User: How does this 75-residue minibinder sit on its target, a type II toxin-antitoxin system HicB family antitoxin from Bacillales?

Target: MKKEFKQTAVFYYEHHYAKKGDYQIHVRFPDLLALGLPAFTVGNSLEDAIEAAKEILEMMVECAEEDGIVLPDPTPIEMIQIDRGFDLDAPPFRILVEHVSIYL

Starting design: MSKFERKRRRHDKNLLRKLLKILMKNRENGKGISPSDLERIEKLFRKAMTSDDFDEAIEELVKEVREILRSRASR

Computed backbone of the complex, before any changes:
């Protein structure tokens, strides 16, 4: 029976620094970052960013099991405070807050 | 998906896994890296991911991350 592991992610849409008309989506998991875990990644589309975000969660679970670390419950979407996960010189043009789930 | 995009994603995944294992090994009393140190590491990661010289930027990122963690562990 598969167990769901879910976290709240913030997706920051930022214009690509070198390719005009392109953008990148930077992903942060606030609850994991607050514990000092490197829960961030990047994608070149929403689908890519979600896939990358799921891979981060898989790595977090794998390493937490190996080291006996208890991962936190996700903060509800409506309670998330948007942190500074972006370049101040090029702020995001869109921010999406959503759950990302993997099944163990 | 192009061959270039697949290569870049493989490097991102391998780097993040190495970073994660290093940071998890340096936890003390259930605490991770400080928020300010983690923000610095993330900024270095973002810089590397946007560099034209990707492989060299990744090597520099790993080197700088290790220096930050070594300095923190030294009391």
């Amino acid at each position: 029976m598969k167990k769901e592991f879910k976290q709240t992610a913030v997706f920051y849409y930022e214009h690509h620094y070198a390719k005009k008309g392109d953008y990148q989506i930077h992903v942060r998991f606030p609850d994991l970052l607050a514990l000092g875990l490197p829960a961030f990644t990047v994608g070149n589309s929403l689908e890519d960013a979600i896939e990358a975000a799921k891979e981060i969660l898989e790595m977090m679970v794998e390493c937490a099991e190996e080291d006996g670390i208890v991962l936190p419950d996700p903060t509800p979407i409506e309670m998330i405070q948007i942190d500074r996960g972006f370049d101040l010189d090029a702020p995001p043009f869109r921010i999406l807050v959503e759950h990302v789930s993997i099944y163990l | 998906m192009s061959k270039f995009e697949r290569k870049r994603r493989r490097h991102d995944k391998n780097l993040l896994r190495k970073l994660l294992k290093i940071l998890m090994k340096n936890r003390e009393n259930g605490k991770g890296i400080s928020p300010s140190d983690l923000e610095r590491i993330e900024k270095l990661f973002r810089k590397a991911m946007t560099s034209d010289d990707f492989d060299e930027a990744i090597e520099e990122l790993v080197k700088e991350v290790r220096e930050i963690l070594r300095s923190r562990a030294s009391r």

Reply: Binder helix 1 lies along the target's helical face, with L16, L20 and M24 against nonpolar side chains and R9, K13, R17 and K21 pairing with acidic ones. Helix 2 covers a target loop and strands through L38, E42, F45 and R46. Every structure and outcome here is a computed prediction, not a laboratory measurement. Each step is compared with the incumbent, the best design so far.

User: Briefly, what does L20I+E42D do to binding?

Reply: A predicted decline. Branched I20 keeps target P38 and M59 but loses M60 and C63. D42 still pairs with target R28, so poorer packing may be responsible, though neither substitution is tested alone.

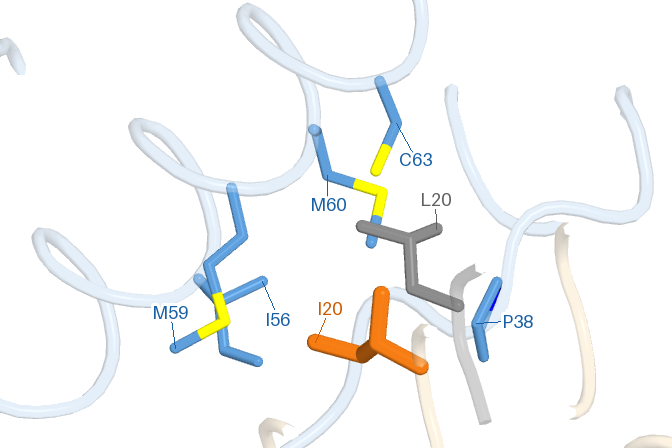
L20I near target P38, M59, M60 and C63, with the old side chain gray, the new one orange and target residues blue. In every panel, a dashed line is a polar contact in that particular model; the discussion ignores those that don't recur across predictions.

User: What is the expected effect of L38D+D52E?

Reply: It is expected to diminish binding sharply, leaving no reliable pose. L38 nestles against target L33, G36, L37 and P38, a nonpolar patch where burying a carboxylate is probably costly. Binder D52 has no stable contact to lose.

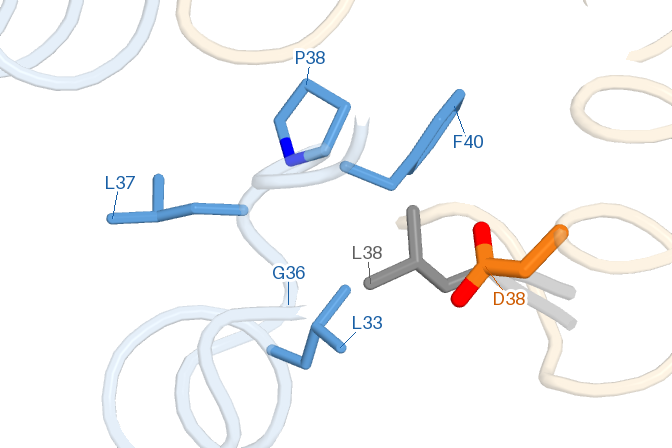
L38D beside target L33, G36, L37 and P38.

User: What's E42D+R46I likely to do?

Reply: Likely diminish predicted binding greatly, with no dependable placement. Isoleucine cannot reproduce R46's salt bridge to target E14 or hydrogen bond to target H26. E42D also appears in the milder first step, which casts suspicion on R46I.

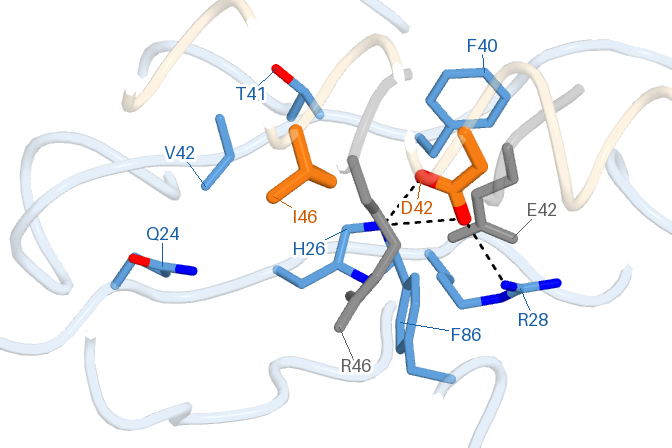
E42D+R46I near target H26, R28, F40 and F86.

User: Is R9M+K31R expected to increase affinity?

Reply: No; little change is expected. M9 gives up salt bridges to target D48 and E51, but the pose shifts and binder K13 picks up D48, perhaps compensating. Binder position 31 makes no lasting contact either way.

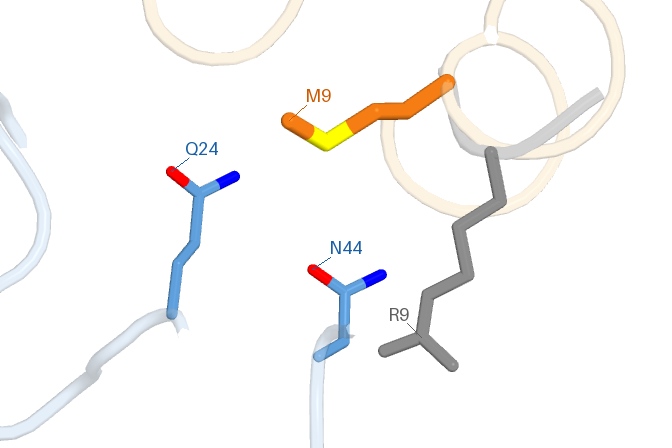
R9M near target Q24 and N44, with the old binder laid onto the new pose.

User: Sum up L23E+E42F.

Reply: A steep predicted decline, with no trustworthy pose. L23E puts charge where leucine meets target P38, while E42F removes the acid that pairs with target R28. Either could be damaging.

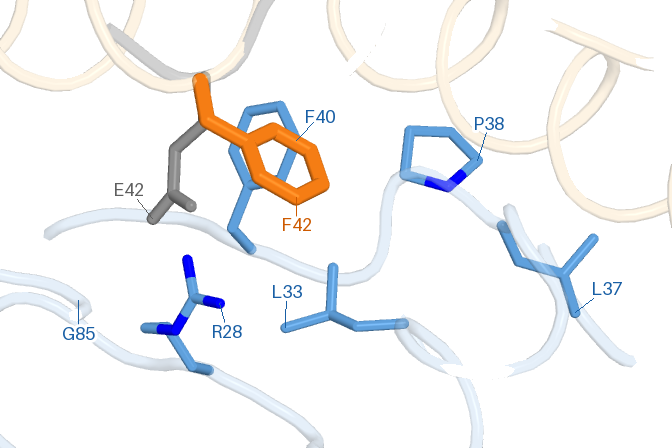
E42F near target R28 and F40, with the variant laid onto the earlier pose.

User: What should I expect from I33V+E42R?

Reply: It is predicted to diminish binding greatly, and the binder has no convincing placement. Binder I33 only grazes target G36, so the likelier cause is R42 bringing positive charge toward target R28.

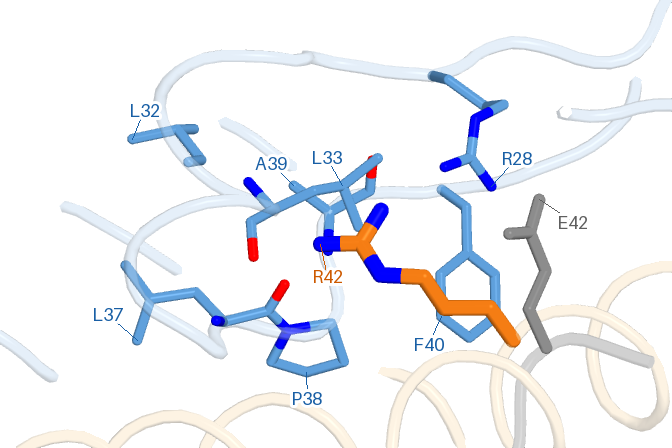
E42R near target R28 and F40, with the variant laid onto the earlier pose.

User: And the likely result of L38V+F45L?

Reply: Binding is predicted to be far weaker, without a reliable pose. L38 covers the target loop around L37, and F45 lies across target F40, T41 and V42. Both replacements are nonpolar but smaller, suggesting that size or shape matters here.

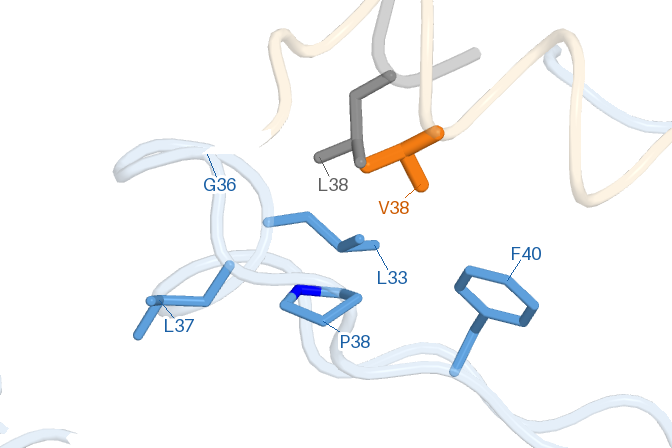
L38V beside target L33, G36, L37 and P38.

User: Is E5D+L16M expected to raise affinity?

Reply: No; it is expected to stay about level. M16 keeps target I56 and adds F40, without evident benefit. Either acid at binder position 5 only brushes target N44.

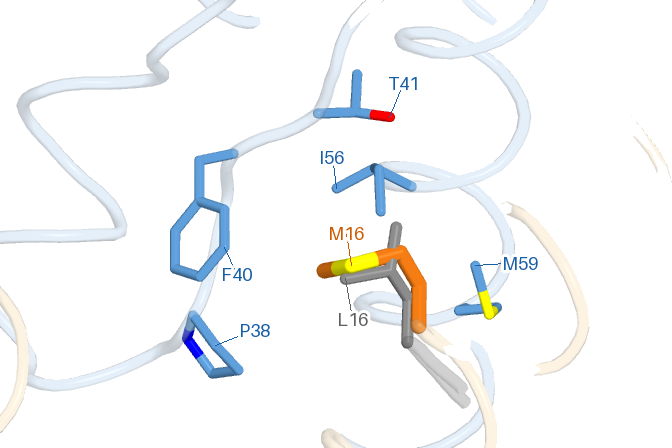
L16M near target F40 and I56.

User: In short, what changes with K21M+I33L?

Reply: Next to nothing in predicted binding. M21 drops the salt bridge to target E66, while binder L33 gains a backbone hydrogen bond with target G36 and binder R27 loses one to target L35. These changes may be minor or may cancel.

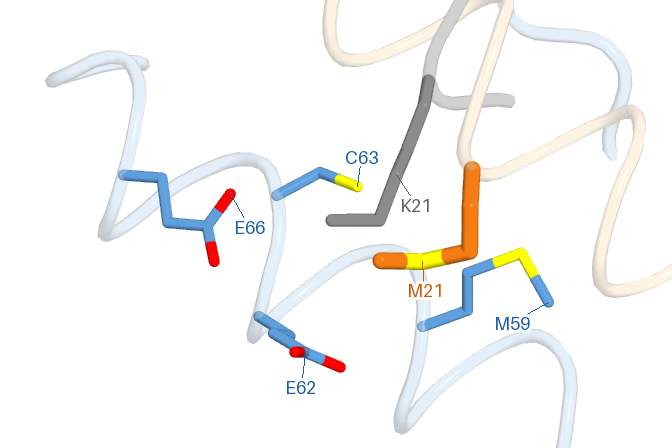
K21M near target C63 and E66.

User: What is the expected effect of K13R+R17K?

Reply: It is expected to enhance binding greatly, and this becomes the incumbent. The pose shifts. Where K13 lies on target E55 and M59, R13 packs against V42 and A52, hydrogen-bonds to the V42 backbone and pairs with D48. K17 trades target M59 and E62 for I56 and E55. Arginine's broad guanidinium group may anchor this arrangement by bridging strand and helix, though the substitutions share the credit.

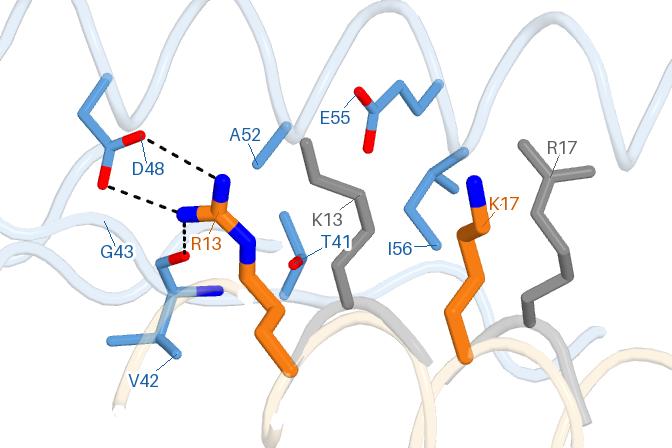
K13R+R17K near target V42, D48, A52, E55 and I56, with the old binder laid onto the new pose.

User: What's R9L+K21I likely to do?

Reply: Likely diminish binding, as modelled. L9 exchanges a hydrogen bond to target H16 for packing on N44. I21 keeps target M59 but loses the E62 salt bridge that K21 now makes. Methionines at these positions are tolerated in the starting design, so the polar contacts may matter more in the incumbent's pose.

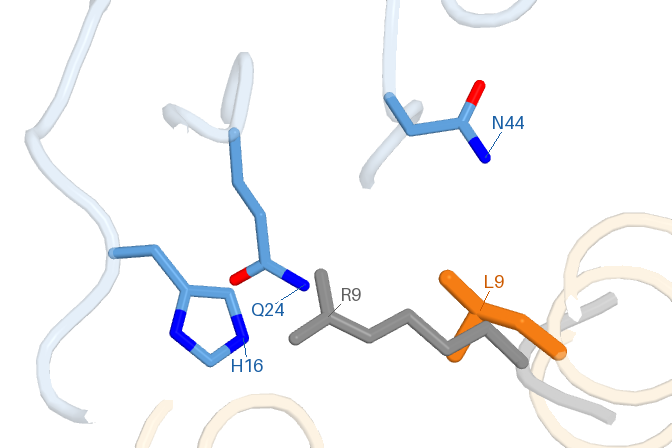
R9L near target H16 and N44.

User: Is R13E+D52G expected to increase affinity?

Reply: No; a large decrease is expected. E13 loses the hold on target V42, A52 and D48 and sits near E55, which probably repels it. G52 also gives up a hydrogen bond that the incumbent makes to target Y17.

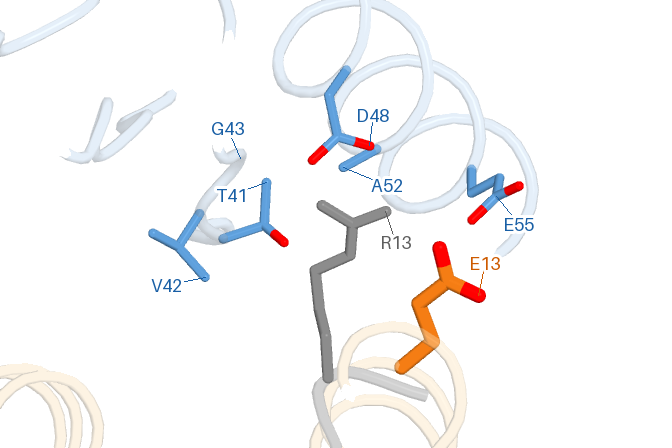
R13E near target V42, D48, A52 and E55.

User: Your short verdict on R9K+L20V?

Reply: A large predicted decline. K9 leaves target H16 for D48, and the smaller V20 leaves target F40 for M59 and M60. Binder R13 loses its grip on target V42, suggesting that its anchoring depends on other helix 1 positions.

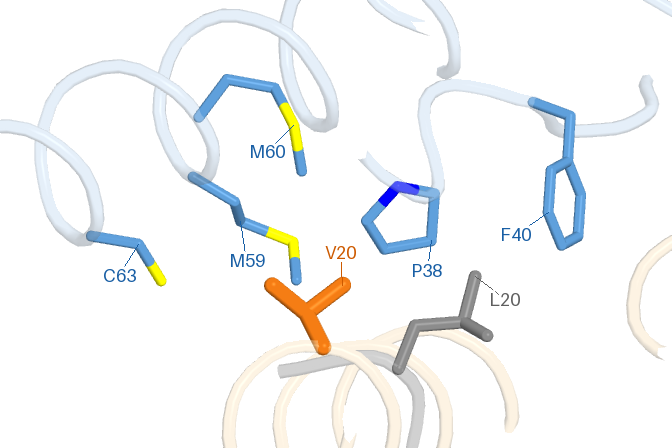
L20V near target P38, F40, M59 and M60.

User: What effect is expected from L19I+T50K?

Reply: It is expected to enhance binding, and both substitutions join the incumbent. T50 only skims the target, whereas K50 reaches target E14 and D87 with salt bridges, packs on Y17 and hydrogen-bonds through its backbone to H16 and Y17. Binder position 19 has no stable contact before or after, so the long, positive lysine is the probable contributor.

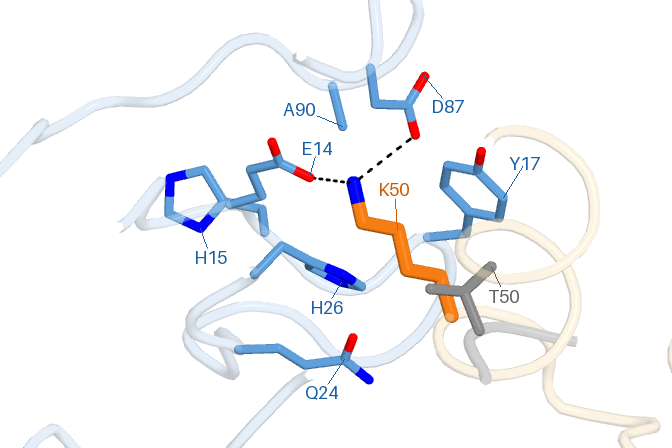
T50K near target E14, Y17 and D87.

User: What's the likely effect of L20F+R46T?

Reply: Binding is predicted to be much weaker. The pose shifts, with F20 leaving target F40 for M59, M60 and C63. Short T46 loses target E14 and F86 and scarcely reaches H26. The ring's new contacts evidently bring no net benefit in this pair.

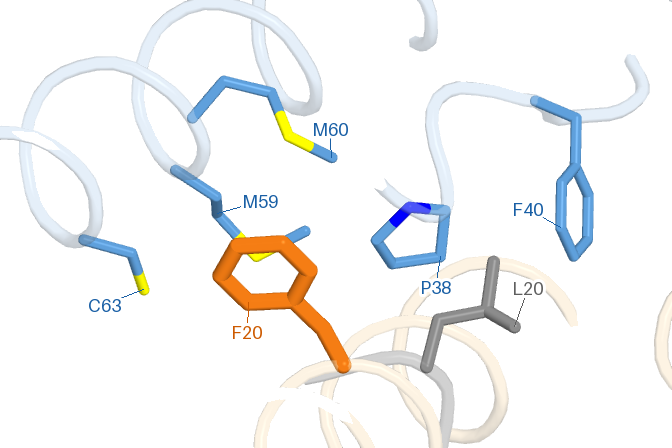
L20F near target P38, F40, M59, M60 and C63.

User: Is R13K+M49L expected to improve affinity?

Reply: No; a large drop is expected, with a shifted pose. K13 keeps the salt bridge to target D48 but loses V42 and A52, suggesting that charge alone cannot replace arginine. L49 still packs on target V42, but its backbone hydrogen bond moves from Q24 to Y17, which may also matter.

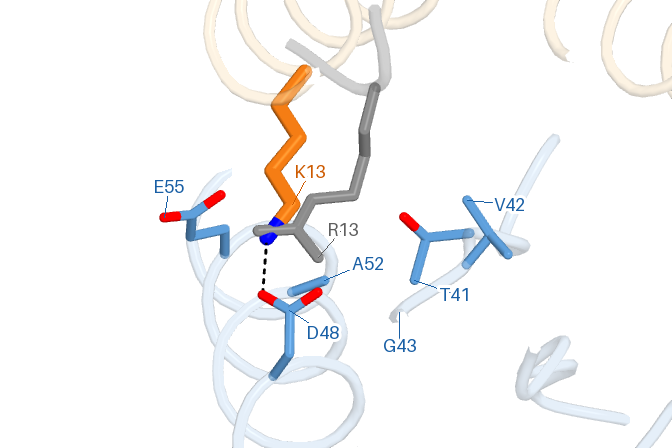
R13K near target V42, D48 and A52.

User: Briefly, how does R10K+E42M fare?

Reply: A steep predicted decline. M42 keeps target F40 but loses R28 and its salt bridge. Binder position 10 gives up only a glancing contact with target D48, so the missing acid is the likelier cause.

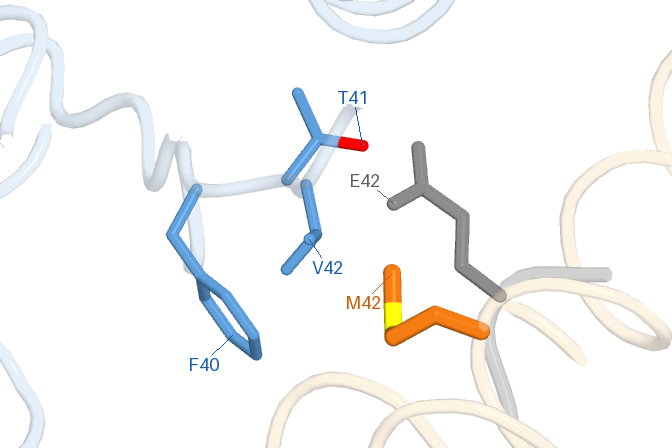
E42M near target F40, T41 and V42, with the old binder laid onto the new pose.

User: What is expected of E5Y+K21A?

Reply: It is expected to diminish binding. Y5 gains packing on target K19, but A21 loses the salt bridge to target E62 and hardly reaches M59. As with K21I, this suggests that lysine is useful in this pose.

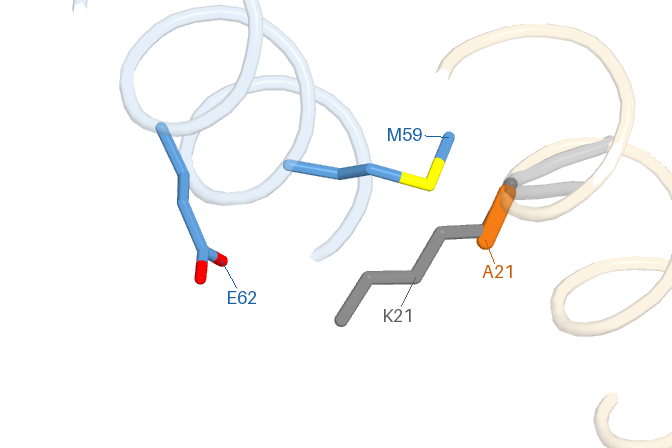
K21A near target M59 and E62.

User: What's E42Y+R46L likely to do?

Reply: Likely diminish predicted binding greatly. Y42 hydrogen-bonds to target H26 and packs on F40 and F86, while L46 retains only H26. Their salt bridges to target R28 and E14 disappear, and binder E39 pairing with R28 apparently cannot compensate.

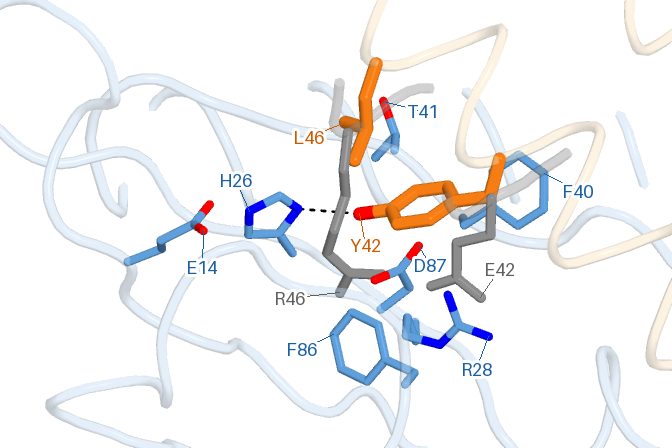
E42Y+R46L near target E14, H26, R28, F40 and F86.

User: Which design is best overall?

Reply: The incumbent carrying K13R+R17K+L19I+T50K. It has a confidently modelled interface and is predicted to bind far better than the start.

Final design: MSKFERKRRRHDRNLLKKILKILMKNRENGKGISPSDLERIEKLFRKAMKSDDFDEAIEELVKEVREILRSRASR

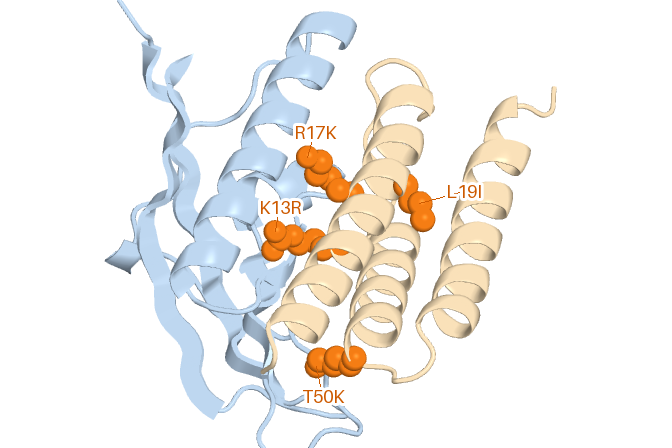
The final complex, target pale blue and binder pale orange, with side chains that differ from the start as orange spheres.

User: What does this target want from a binder?

Reply: The predictions favor a well-fitted nonpolar core bordered by long, matched charges, though paired substitutions make each position's role an inference. In the core, they favor binder L20 against target P38 and F40, L38 on the loop around target L37, and F45 across target F40 to V42. Binder M24 also packs on the target but is never varied.

On helix 1, they favor R13 spanning target V42 and D48, with K17 and K21 meeting target E55 and E62. On helix 2, they favor E42 opposite target R28, R46 against target E14, and K50 reaching target E14 and D87.

They argue against shrinking or reshaping the core side chains, putting acids on nonpolar patches, and removing or reversing these charges. Even lysine for R13 appears insufficient, and extra packing does not seem to repay a lost salt bridge at binder position 42 or 46.